# Fitting a helical minibinder to a RES domain protein

How do you get a small helical protein to grip a surface built mostly from strands and loops? The site on our target, a RES domain-containing protein from Chloroflexota, mixed hydrocarbon side chains and aromatic rings with an aspartate and exposed backbone. A partner had to cover the greasy parts without stranding the polar groups among them.

Target sequence: MPRQAFFGKPTDGLTPGGAHISVYLVPVFQRRLVVFDVAARQARGRWLPWDVMDFRGNPYETAAALADDWCGGAISSLTIADVMSFPFEGGGWELAIVFRAELTALPPGDDARSPFVFSEGEYDAIGRFDPVDIERWVLGSAAVPAPAETPPPEGPRLVF

Starting binder, 63 residues: RRELAPSDDDLRFMVEQAARHAPPELREQGYDTPAERAAAIARLFGEAGIMTPEQVDRYLASR

Computed backbone of the complex, before any changes:
């Protein structure tokens, strides 16, 4: 599948550009996580708002555009919550810049994207993101994540 | 401020979070240590325009 935007690669032999930068939005309304049930067949499922960042794009502008498109533009703050790294299908890798968005109103939704609002303190995995990461991001404006004082364990999964 | 661009502290946080949370698949692409992954990510941000060349150089020199 063709990529819409990418930039130089960290390694040869992978897909052109080597990596995509994507932006994800973690919408939070009154301490409740808001996600979207997407109906489109090839993308059906429960998602955070996201898009691939354009080459030489601005991640803050990308996040704001996601808030406009998915959440009706009703935000009071955008903050960088995390950056995750994943293998990209077909080779290469993805850098996902995660923004926490404080919403001032629930998103309106439509037939293609239906908002789903979790109860406070209740979270599931959303796409490739684990519930532990989701919870940390929903709560993240209250405290800076403190990576372990010890070196992270070498290992298969990122854990805290 | 944040509406315009990430600060230097934001950029360091972003690079280091990506390196820390990187899946093992990045090792298969030649990024065997967290430091190598951070350097690759900083250069990637430079190519993407998230970091200026001076910011990339400054980050790489400081590690």
């Amino acid at each position: 599948m063709p990529r819409q935007a990418f930039f130089g690669k960290p390694t040869d032999g992978l897909t052109p550009g080597g990596a995509h930068i994507s932006v994800y939005l973690v919408p939070v309304f009154q301490r409740r996580l808001v996600v979207f049930d997407v109906a489109a067949r090839q993308a059906r499922g429960r998602w955070l708002p996201w898009d691939v960042m354009d080459f030489r794009g601005n991640p803050y502008e990308t996040a704001a555009a996601l808030a406009d498109d998915w959440c009706g533009g009703a935000i009071s703050s955008l903050t960088i919550a995390d950056v995750m790294s994943f293998p990209f299908e077909g080779g290469g890798w993805e850098l996902a810049i995660v923004f926490r968005a404080e919403l001032t109103a629930l998103p309106p939704g439509d037939d293609a994207r239906s908002p789903f609002v979790f109860s406070e303190g209740e979270y599931d995995a959303i796409g490739r993101f684990d519930p532990v990461d989701i919870e940390r991001w929903v709560l993240g404006s209250a405290a800076v994540p403190a990576p372990a004082e010890t070196p992270p364990p070498e290992g298969p999964r990122l854990v805290f | 401020r944040r509406e315009l661009a990430p600060s230097d502290d934001d950029l360091r946080f972003m690079v280091e979070q990506a390196a820390r949370h990187a899946p093992p698949e990045l090792r298969e692409q030649g990024y065997d240590t967290p430091a190598e992954r951070a350097a690759a990510i900083a250069r990637l941000f430079g190519e993407a325009g998230i970091m200026t060349p001076e910011q990339v150089d400054r980050y790489l020199a400081s590690r």

Every structure here was computed, and every verdict on binding came from a prediction about the interface, with nothing measured.

At the start, the binder's first helix ran along the target strand containing Ile80 and Val83. Its second helix met target Phe7, Ile21 and Trp93, and its opening loop lay beside target Asn58 and Tyr60. A script chose the mutations, applying each trial to the best design so far.

## The helices and their supporting surface

Trial 1 was F13Y, and the prediction was that, if tested, it should come out behind the starting design. Binder Phe13 had rested on target Ile80 and Ala81, but with tyrosine the binder had no reliable placement. Perhaps the added hydroxyl lacked room or a partner.

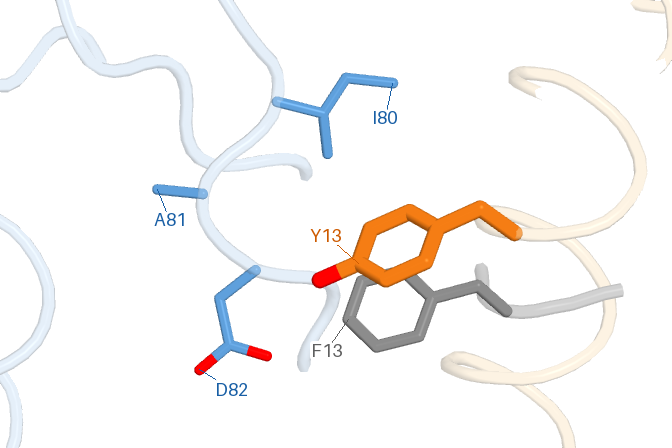
F13Y near target Ile80, Ala81 and Asp82, with the old side chain gray, the new one orange and target residues blue. Each close-up shows one of several predicted models, with close polar atoms joined by dashes; the text follows the consensus of the predictions, so the two can differ.

In trial 2, the computed effect of L44I was improved engagement of the target. Binder Leu44, in helix 2, had touched target Phe7 and Trp93. Isoleucine kept Trp93 and traded Phe7 for Ala19, while the binder shifted and its His21 gained a hydrogen bond to target Asp82. Moving a branch closer to the backbone may have let both helices seat better. L44I was carried forward.

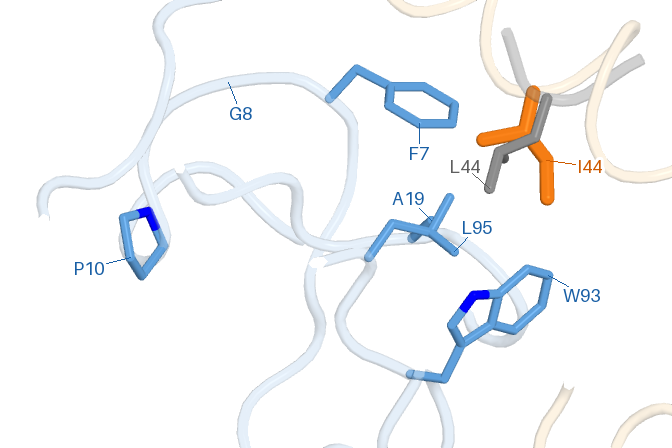
L44I among target Phe7, Ala19, Trp93 and Leu95.

Q55D, in trial 3, was predicted to preserve the affinity of the best design so far. Neither side chain at this helix 3 position held a steady target contact, which probably explained why the new charge mattered little. The pose moved, bringing binder Pro23 onto target Phe86 and binder Leu26 onto target Gly92, but the mutation was not kept.

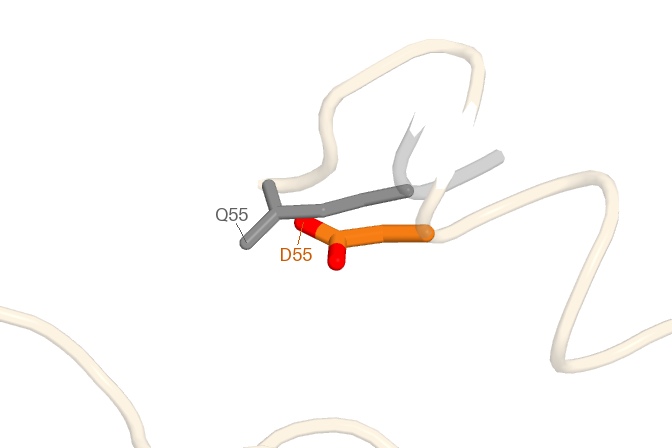
Q55D, with no target residue close enough to be drawn.

Trial 4 put A5E+P23Y+A48I into the best design so far, and modelled binding shifted sharply for the worse. Binder Ala5 had only grazed target Asn58 and Tyr60, and binder Pro23 had lain on target Pro87 and Trp93. Binder Ala48 had touched target Phe7 and made a backbone-to-backbone hydrogen bond with target Arg56. No dependable pose remained. Crowding at that close backbone approach was one possibility, but all three side chains had grown, and none could be singled out.

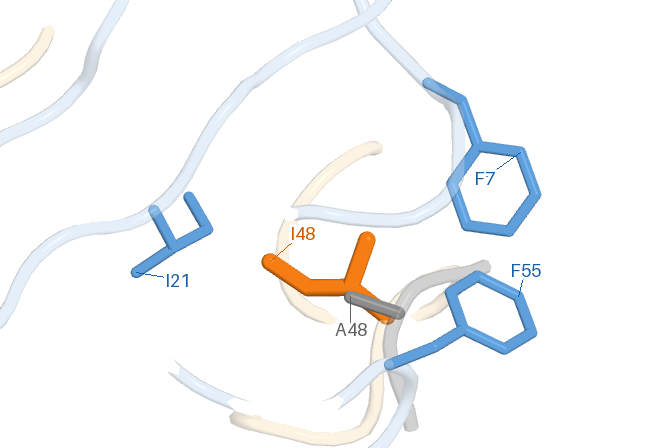
A48I beside target Phe7, Ile21 and Phe55.

## Helix 1 along the Ile80 strand

Were trial 5's F13I tested, it would be expected to fall far behind the best design so far. Binder Phe13 by then spanned target Ile80, Ala81 and Asp82, whereas the isoleucine version could not be placed with confidence. A short, branched side chain was presumably a poor substitute for a flat ring lying along a strand.

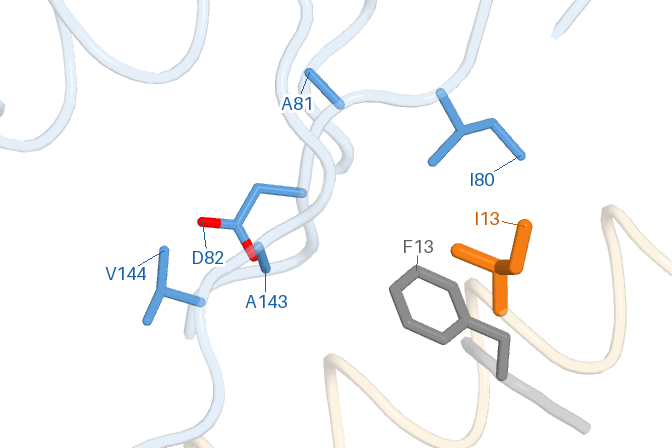
F13I beside target Ile80, Ala81 and Asp82.

With R27K in trial 6, predicted engagement stayed comparable to the best design so far. Binder Arg27, in helix 1, had just brushed target Val159, and lysine retained the charge without any lasting contact. Binder His21 gained a backbone hydrogen bond to target Ser85, while binder Ile44 left target Ala19. Arginine stayed.

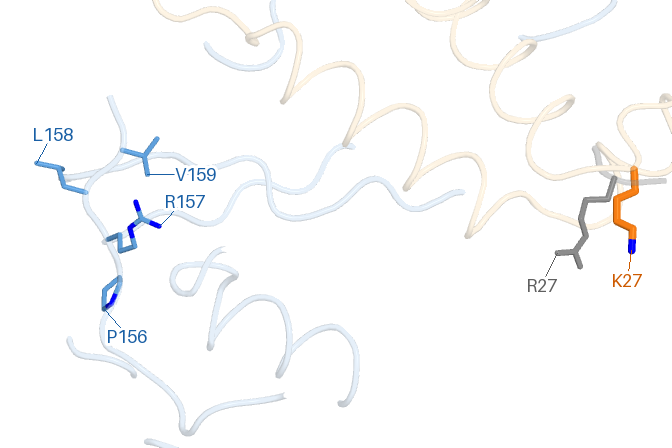
R27K near target Pro156, Arg157, Leu158 and Val159.

Trial 7, F13M, was predicted to reduce affinity relative to the best design so far. Methionine reached target Ile80 but gave up the ring's contacts with Ala81 and Asp82. In the shifted pose, binder Ala18 gained a backbone hydrogen bond to target Ser85, and binder Gln17 lost its hydrogen bond to target Asp82. A flexible chain apparently supplied only part of what the ring had offered.

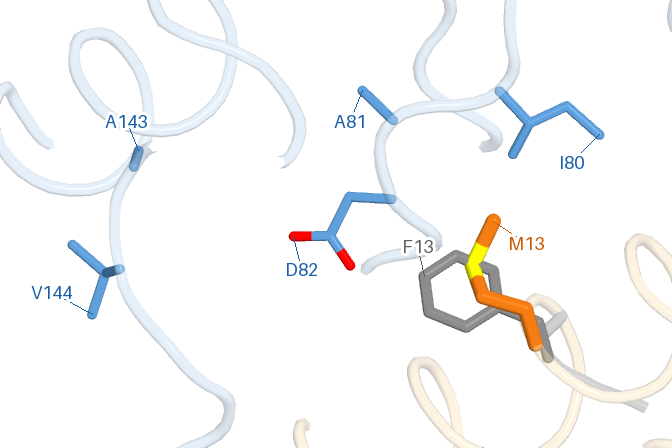
F13M beside target Ile80, Ala81 and Asp82.

Placed in the best design so far, M14L gave trial 8 a large unfavorable shift in computed binding. Binder Met14 had nestled among target Ile80, Val83 and Ile97, and leucine left the pose uncertain. Both residues are hydrophobic, so shape was the likely issue: methionine's slender chain can bend between branched neighbors where a forked leucine may not fit.

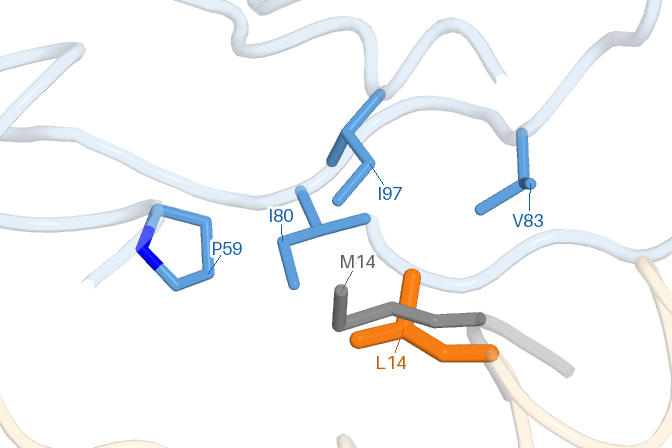
M14L among target Pro59, Ile80, Val83 and Ile97.

Trial 9 combined R20Y+E47R+I50M, which was expected to trail the best design so far by a wide margin if tested. Binder Arg20 had held no steady contact, binder Glu47 had skimmed target Phe55, and binder Ile50, in a loop, had packed against target Ile21 and Met53. The modelling found no convincing arrangement afterward. Disturbed packing at position 50 or the charge reversal at 47 could have contributed, but the trial did not separate the three mutations.

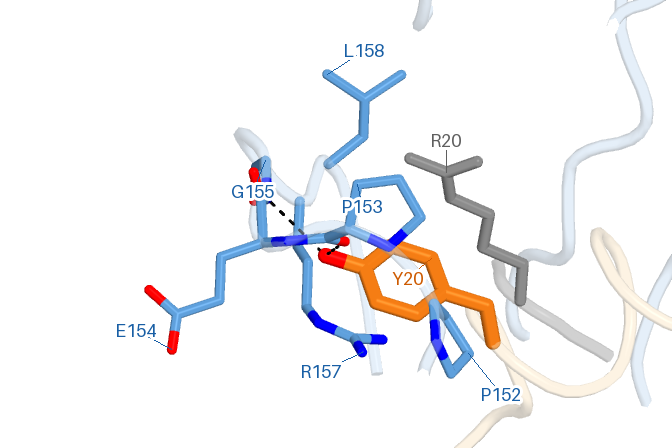
R20Y near target Pro152, Pro153, Glu154, Arg157 and Leu158.

## The Tyr60 and Trp93 ends of the site

The modelled effect of D10E, in trial 10, was better engagement than in the best design so far. Binder Asp10, early in helix 1, had hydrogen-bonded to target Tyr60 and touched target Ile80. Glutamate kept both interactions and, as the pose adjusted, also packed on Tyr60. The extra methylene plausibly let one side chain satisfy the hydroxyl and lean against the ring. D10E joined L44I.

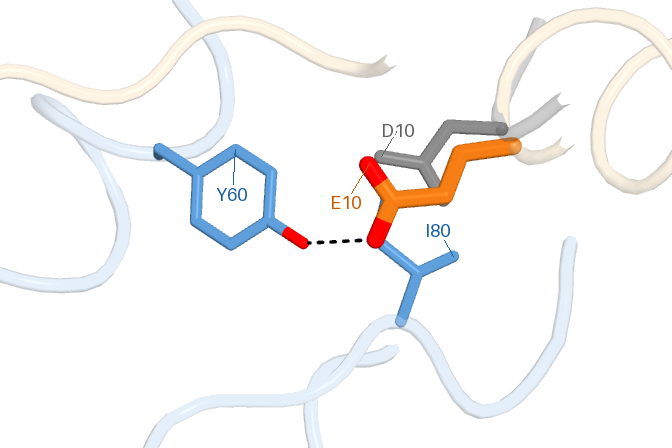
D10E beside target Tyr60 and Ile80.

In trial 11, Q29L was predicted to leave affinity about equal to the best design so far. Binder Gln29, at the end of helix 1, had touched target Leu14, while leucine only glanced off target Thr11. A greasier side chain seemed to find little to bury at this edge, and it was set aside.

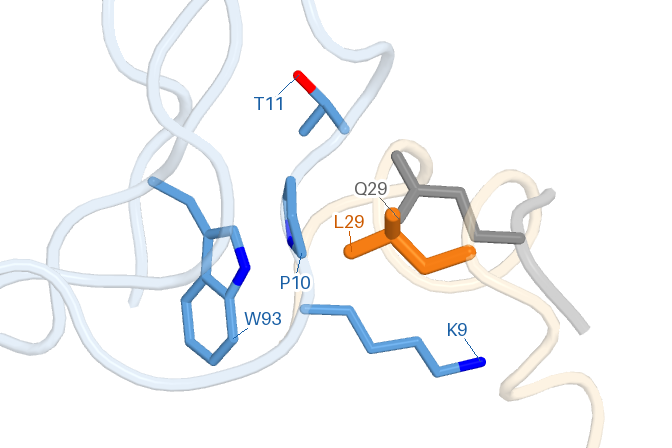
Q29L near target Lys9, Pro10, Thr11 and Trp93, with the old binder laid onto the new pose.

Trial 12 introduced E10G+Y31L+E47R, which moved predicted binding far below the best design so far. Glycine removed the side chain with which binder Glu10 had engaged target Tyr60 and Ile80. Binder Tyr31 had made only faint contact with target Asp12, as had binder Glu47 with target Gly8, Lys9 and Phe55. No trustworthy pose emerged. Glycine, which also tends to loosen helices, was a natural suspect, although an arginine near target Lys9 might have been unwelcome too.

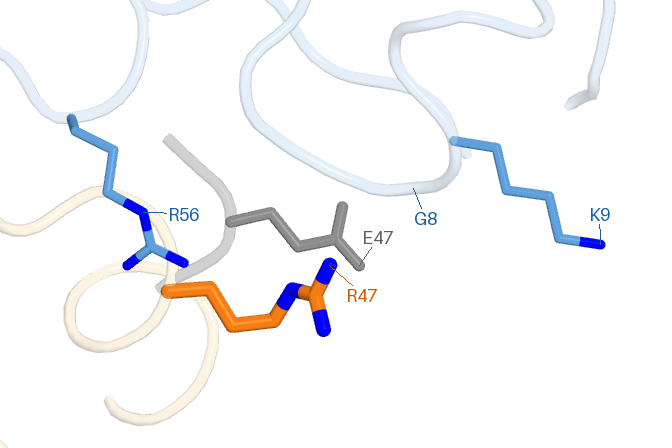
E47R near target Gly8, Lys9 and Arg56.

For trial 13, the prediction was that L4F+P23E+E25H should come out ahead of the best design so far if tested. In the binder's opening loop, Phe4 retained leucine's backbone hydrogen bond to target Asn58 and added packing on target Tyr60. In helix 1, binder Glu23 gave up proline's contacts with target Pro87 and Trp93. Binder His25 left glutamate's contact with target Pro87 to pack on and hydrogen-bond with target Trp93.

The pose shifted, with binder Ala22 reaching target Trp93, binder Ile44 leaving target Ala19, and binder Ile50 leaving target Pro59. New ring contacts at both ends of the site offered a reasonable explanation, though no single mutation could take the credit. All three were carried forward.

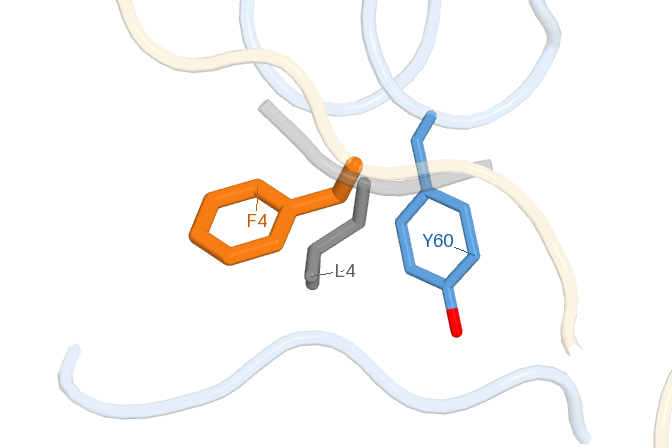
L4F beside target Tyr60.

Trial 14 made H25F, and computed engagement dropped steeply from the best design so far. Phenylalanine packed on target Phe86, Pro87 and Trp93, but could not make histidine's hydrogen bond to Trp93. The binder moved: its Gln29 bonded to the backbone of target Gly17 and its Ile50 regained target Pro59. Meanwhile, binder Glu10 lost its packing on target Tyr60 and Ile80, and binder His21 lost its bond to target Asp82. The histidine's polar contact may have helped hold the whole helix in register.

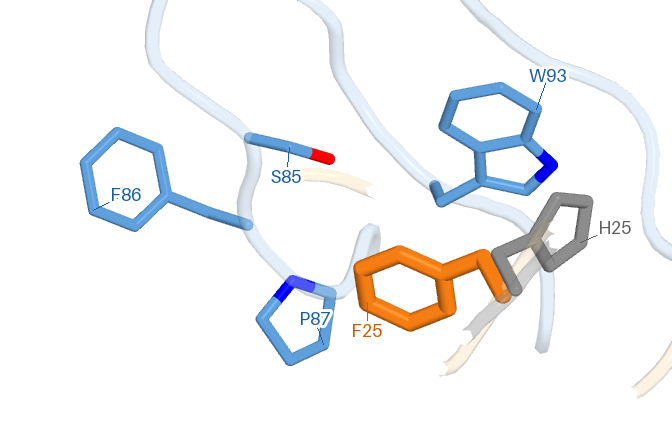
H25F among target Ser85, Phe86, Pro87 and Trp93.

## The central strand and its flanks

A18L, in trial 15, was predicted to cut affinity greatly compared with the best design so far. Binder Ala18, midway along helix 1, had touched only target Val83, and leucine extended to Met84, Ser85 and Leu95 as well. But the pose shifted, so binder Pro6 lost target Ile80, and binder Phe13 lost target Ile80 and Ala81. The added bulk seemed to act as a wedge, buying local contact at the expense of the fit farther along.

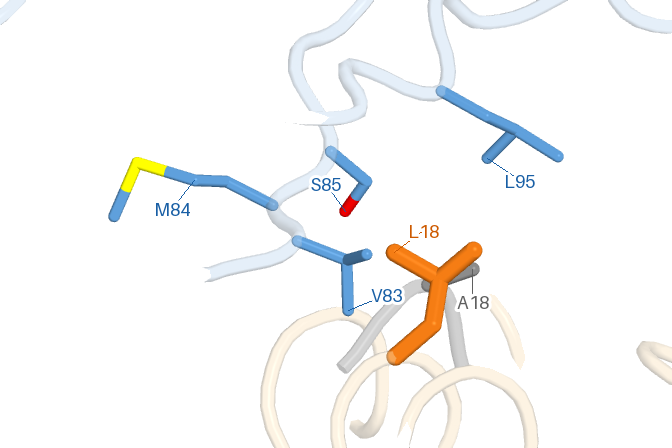
A18L against target Val83, Met84, Ser85 and Leu95.

In trial 16, F13V shifted modelled binding strongly downward from the best design so far. Binder Phe13 had covered target Ile80, Ala81 and Asp82, and valine yielded no settled pose. Like isoleucine, it probably lacked the ring's reach and flat face.

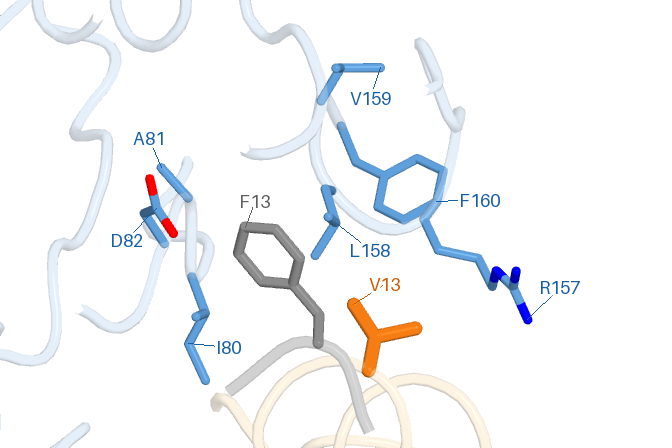
F13V near target Ile80, Ala81 and Asp82.

If tested, trial 17's P6L+D9A+A35R was expected to land level with the best design so far. In the binder's opening loop, Leu6 kept proline's contact with target Tyr60 and exchanged Ile80 for Pro59. Binder positions 9 and 35 had no steady contacts before or after. A shift brought binder Phe4 onto target Glu61 and Ala64, and binder Ile50 onto target Pro59. These additions brought no clear predicted benefit, and the set was not kept.

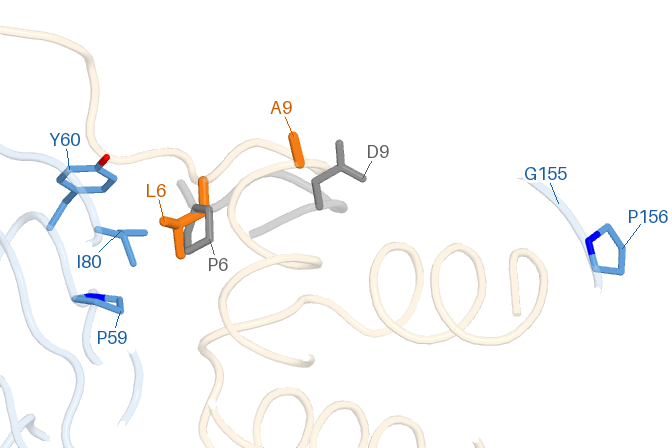
P6L and D9A, with target Pro59, Tyr60, Ile80, Gly155 and Pro156.

The predicted effect of A18T, in trial 18, was much poorer engagement than in the best design so far. Alanine had sat against target Val83, and with threonine the binder's position became uncertain. As with leucine, the space was probably too tight, and a hydroxyl in nonpolar surroundings may have added to the cost.

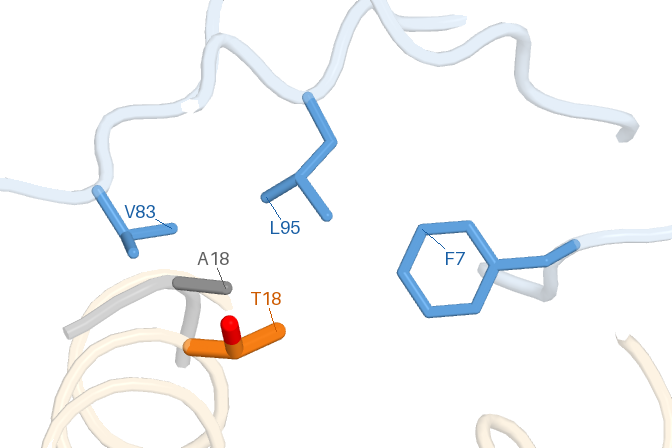
A18T near target Phe7, Val83 and Leu95.

Trial 19 returned to F13Y, which was predicted to weaken affinity greatly against the best design so far. The binder ring's packing on target Ile80, Ala81 and Asp82 again gave way to an unresolved pose. The intervening mutations had apparently done nothing to accommodate the hydroxyl.

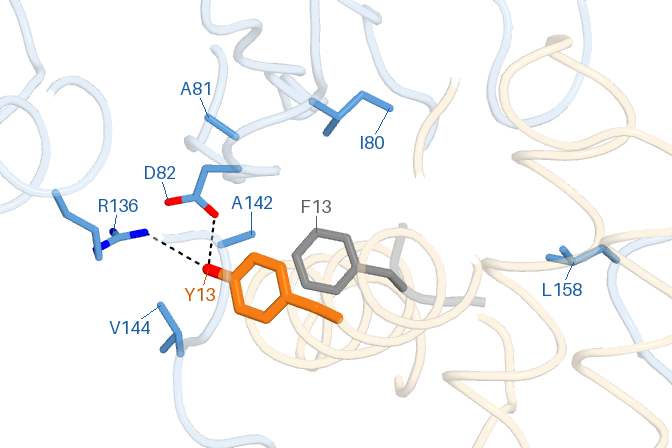
F13Y near target Ile80, Ala81, Asp82 and Arg136.

## The interface as a whole

The best design overall came from trial 13 and carried L4F+D10E+P23E+E25H+L44I. Its interface was modelled with confidence, and its predicted binding was far better than that of the start.

Final binder: RREFAPSDDELRFMVEQAARHAEPHLREQGYDTPAERAAAIARIFGEAGIMTPEQVDRYLASR

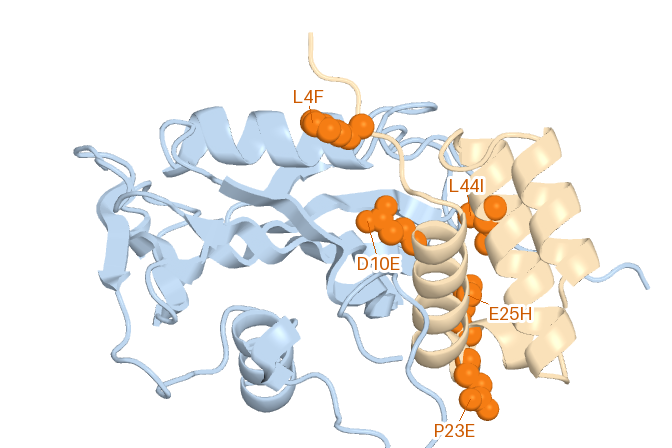
The final complex, with the target pale blue, the binder pale orange and the side chains that differ from the start shown as orange spheres.

So what did this target want? Along its central strand, the predictions favored exact shapes: binder Phe13 lying over target Ile80, Ala81 and Asp82, unbranched binder Met14 among target Ile80, Val83 and Ile97, and small binder Ala18 against target Val83. Binder Gln17 and His21 supplied hydrogen bonds to target Asp82, although neither was varied.

At the two ends, the predictions favored side chains that both packed and hydrogen-bonded: binder Glu10 at target Tyr60, and binder His25 at target Trp93. Binder Phe4, which arrived with other mutations, added a ring beside Tyr60, and isoleucine was preferred to leucine at binder position 44, against Trp93. Binder Ala48 and Ile50 completed the interface at target Arg56, Ile21 and Met53, but were changed only in combinations. The mutations at peripheral binder positions 27, 29 and 55 made little difference.

The predictions argued against replacing Phe13 with tyrosine or a nonaromatic side chain, branching position 14, enlarging position 18, or trading His25 for a purely hydrophobic ring. They favored added contact where it left the first helix seated along the strand.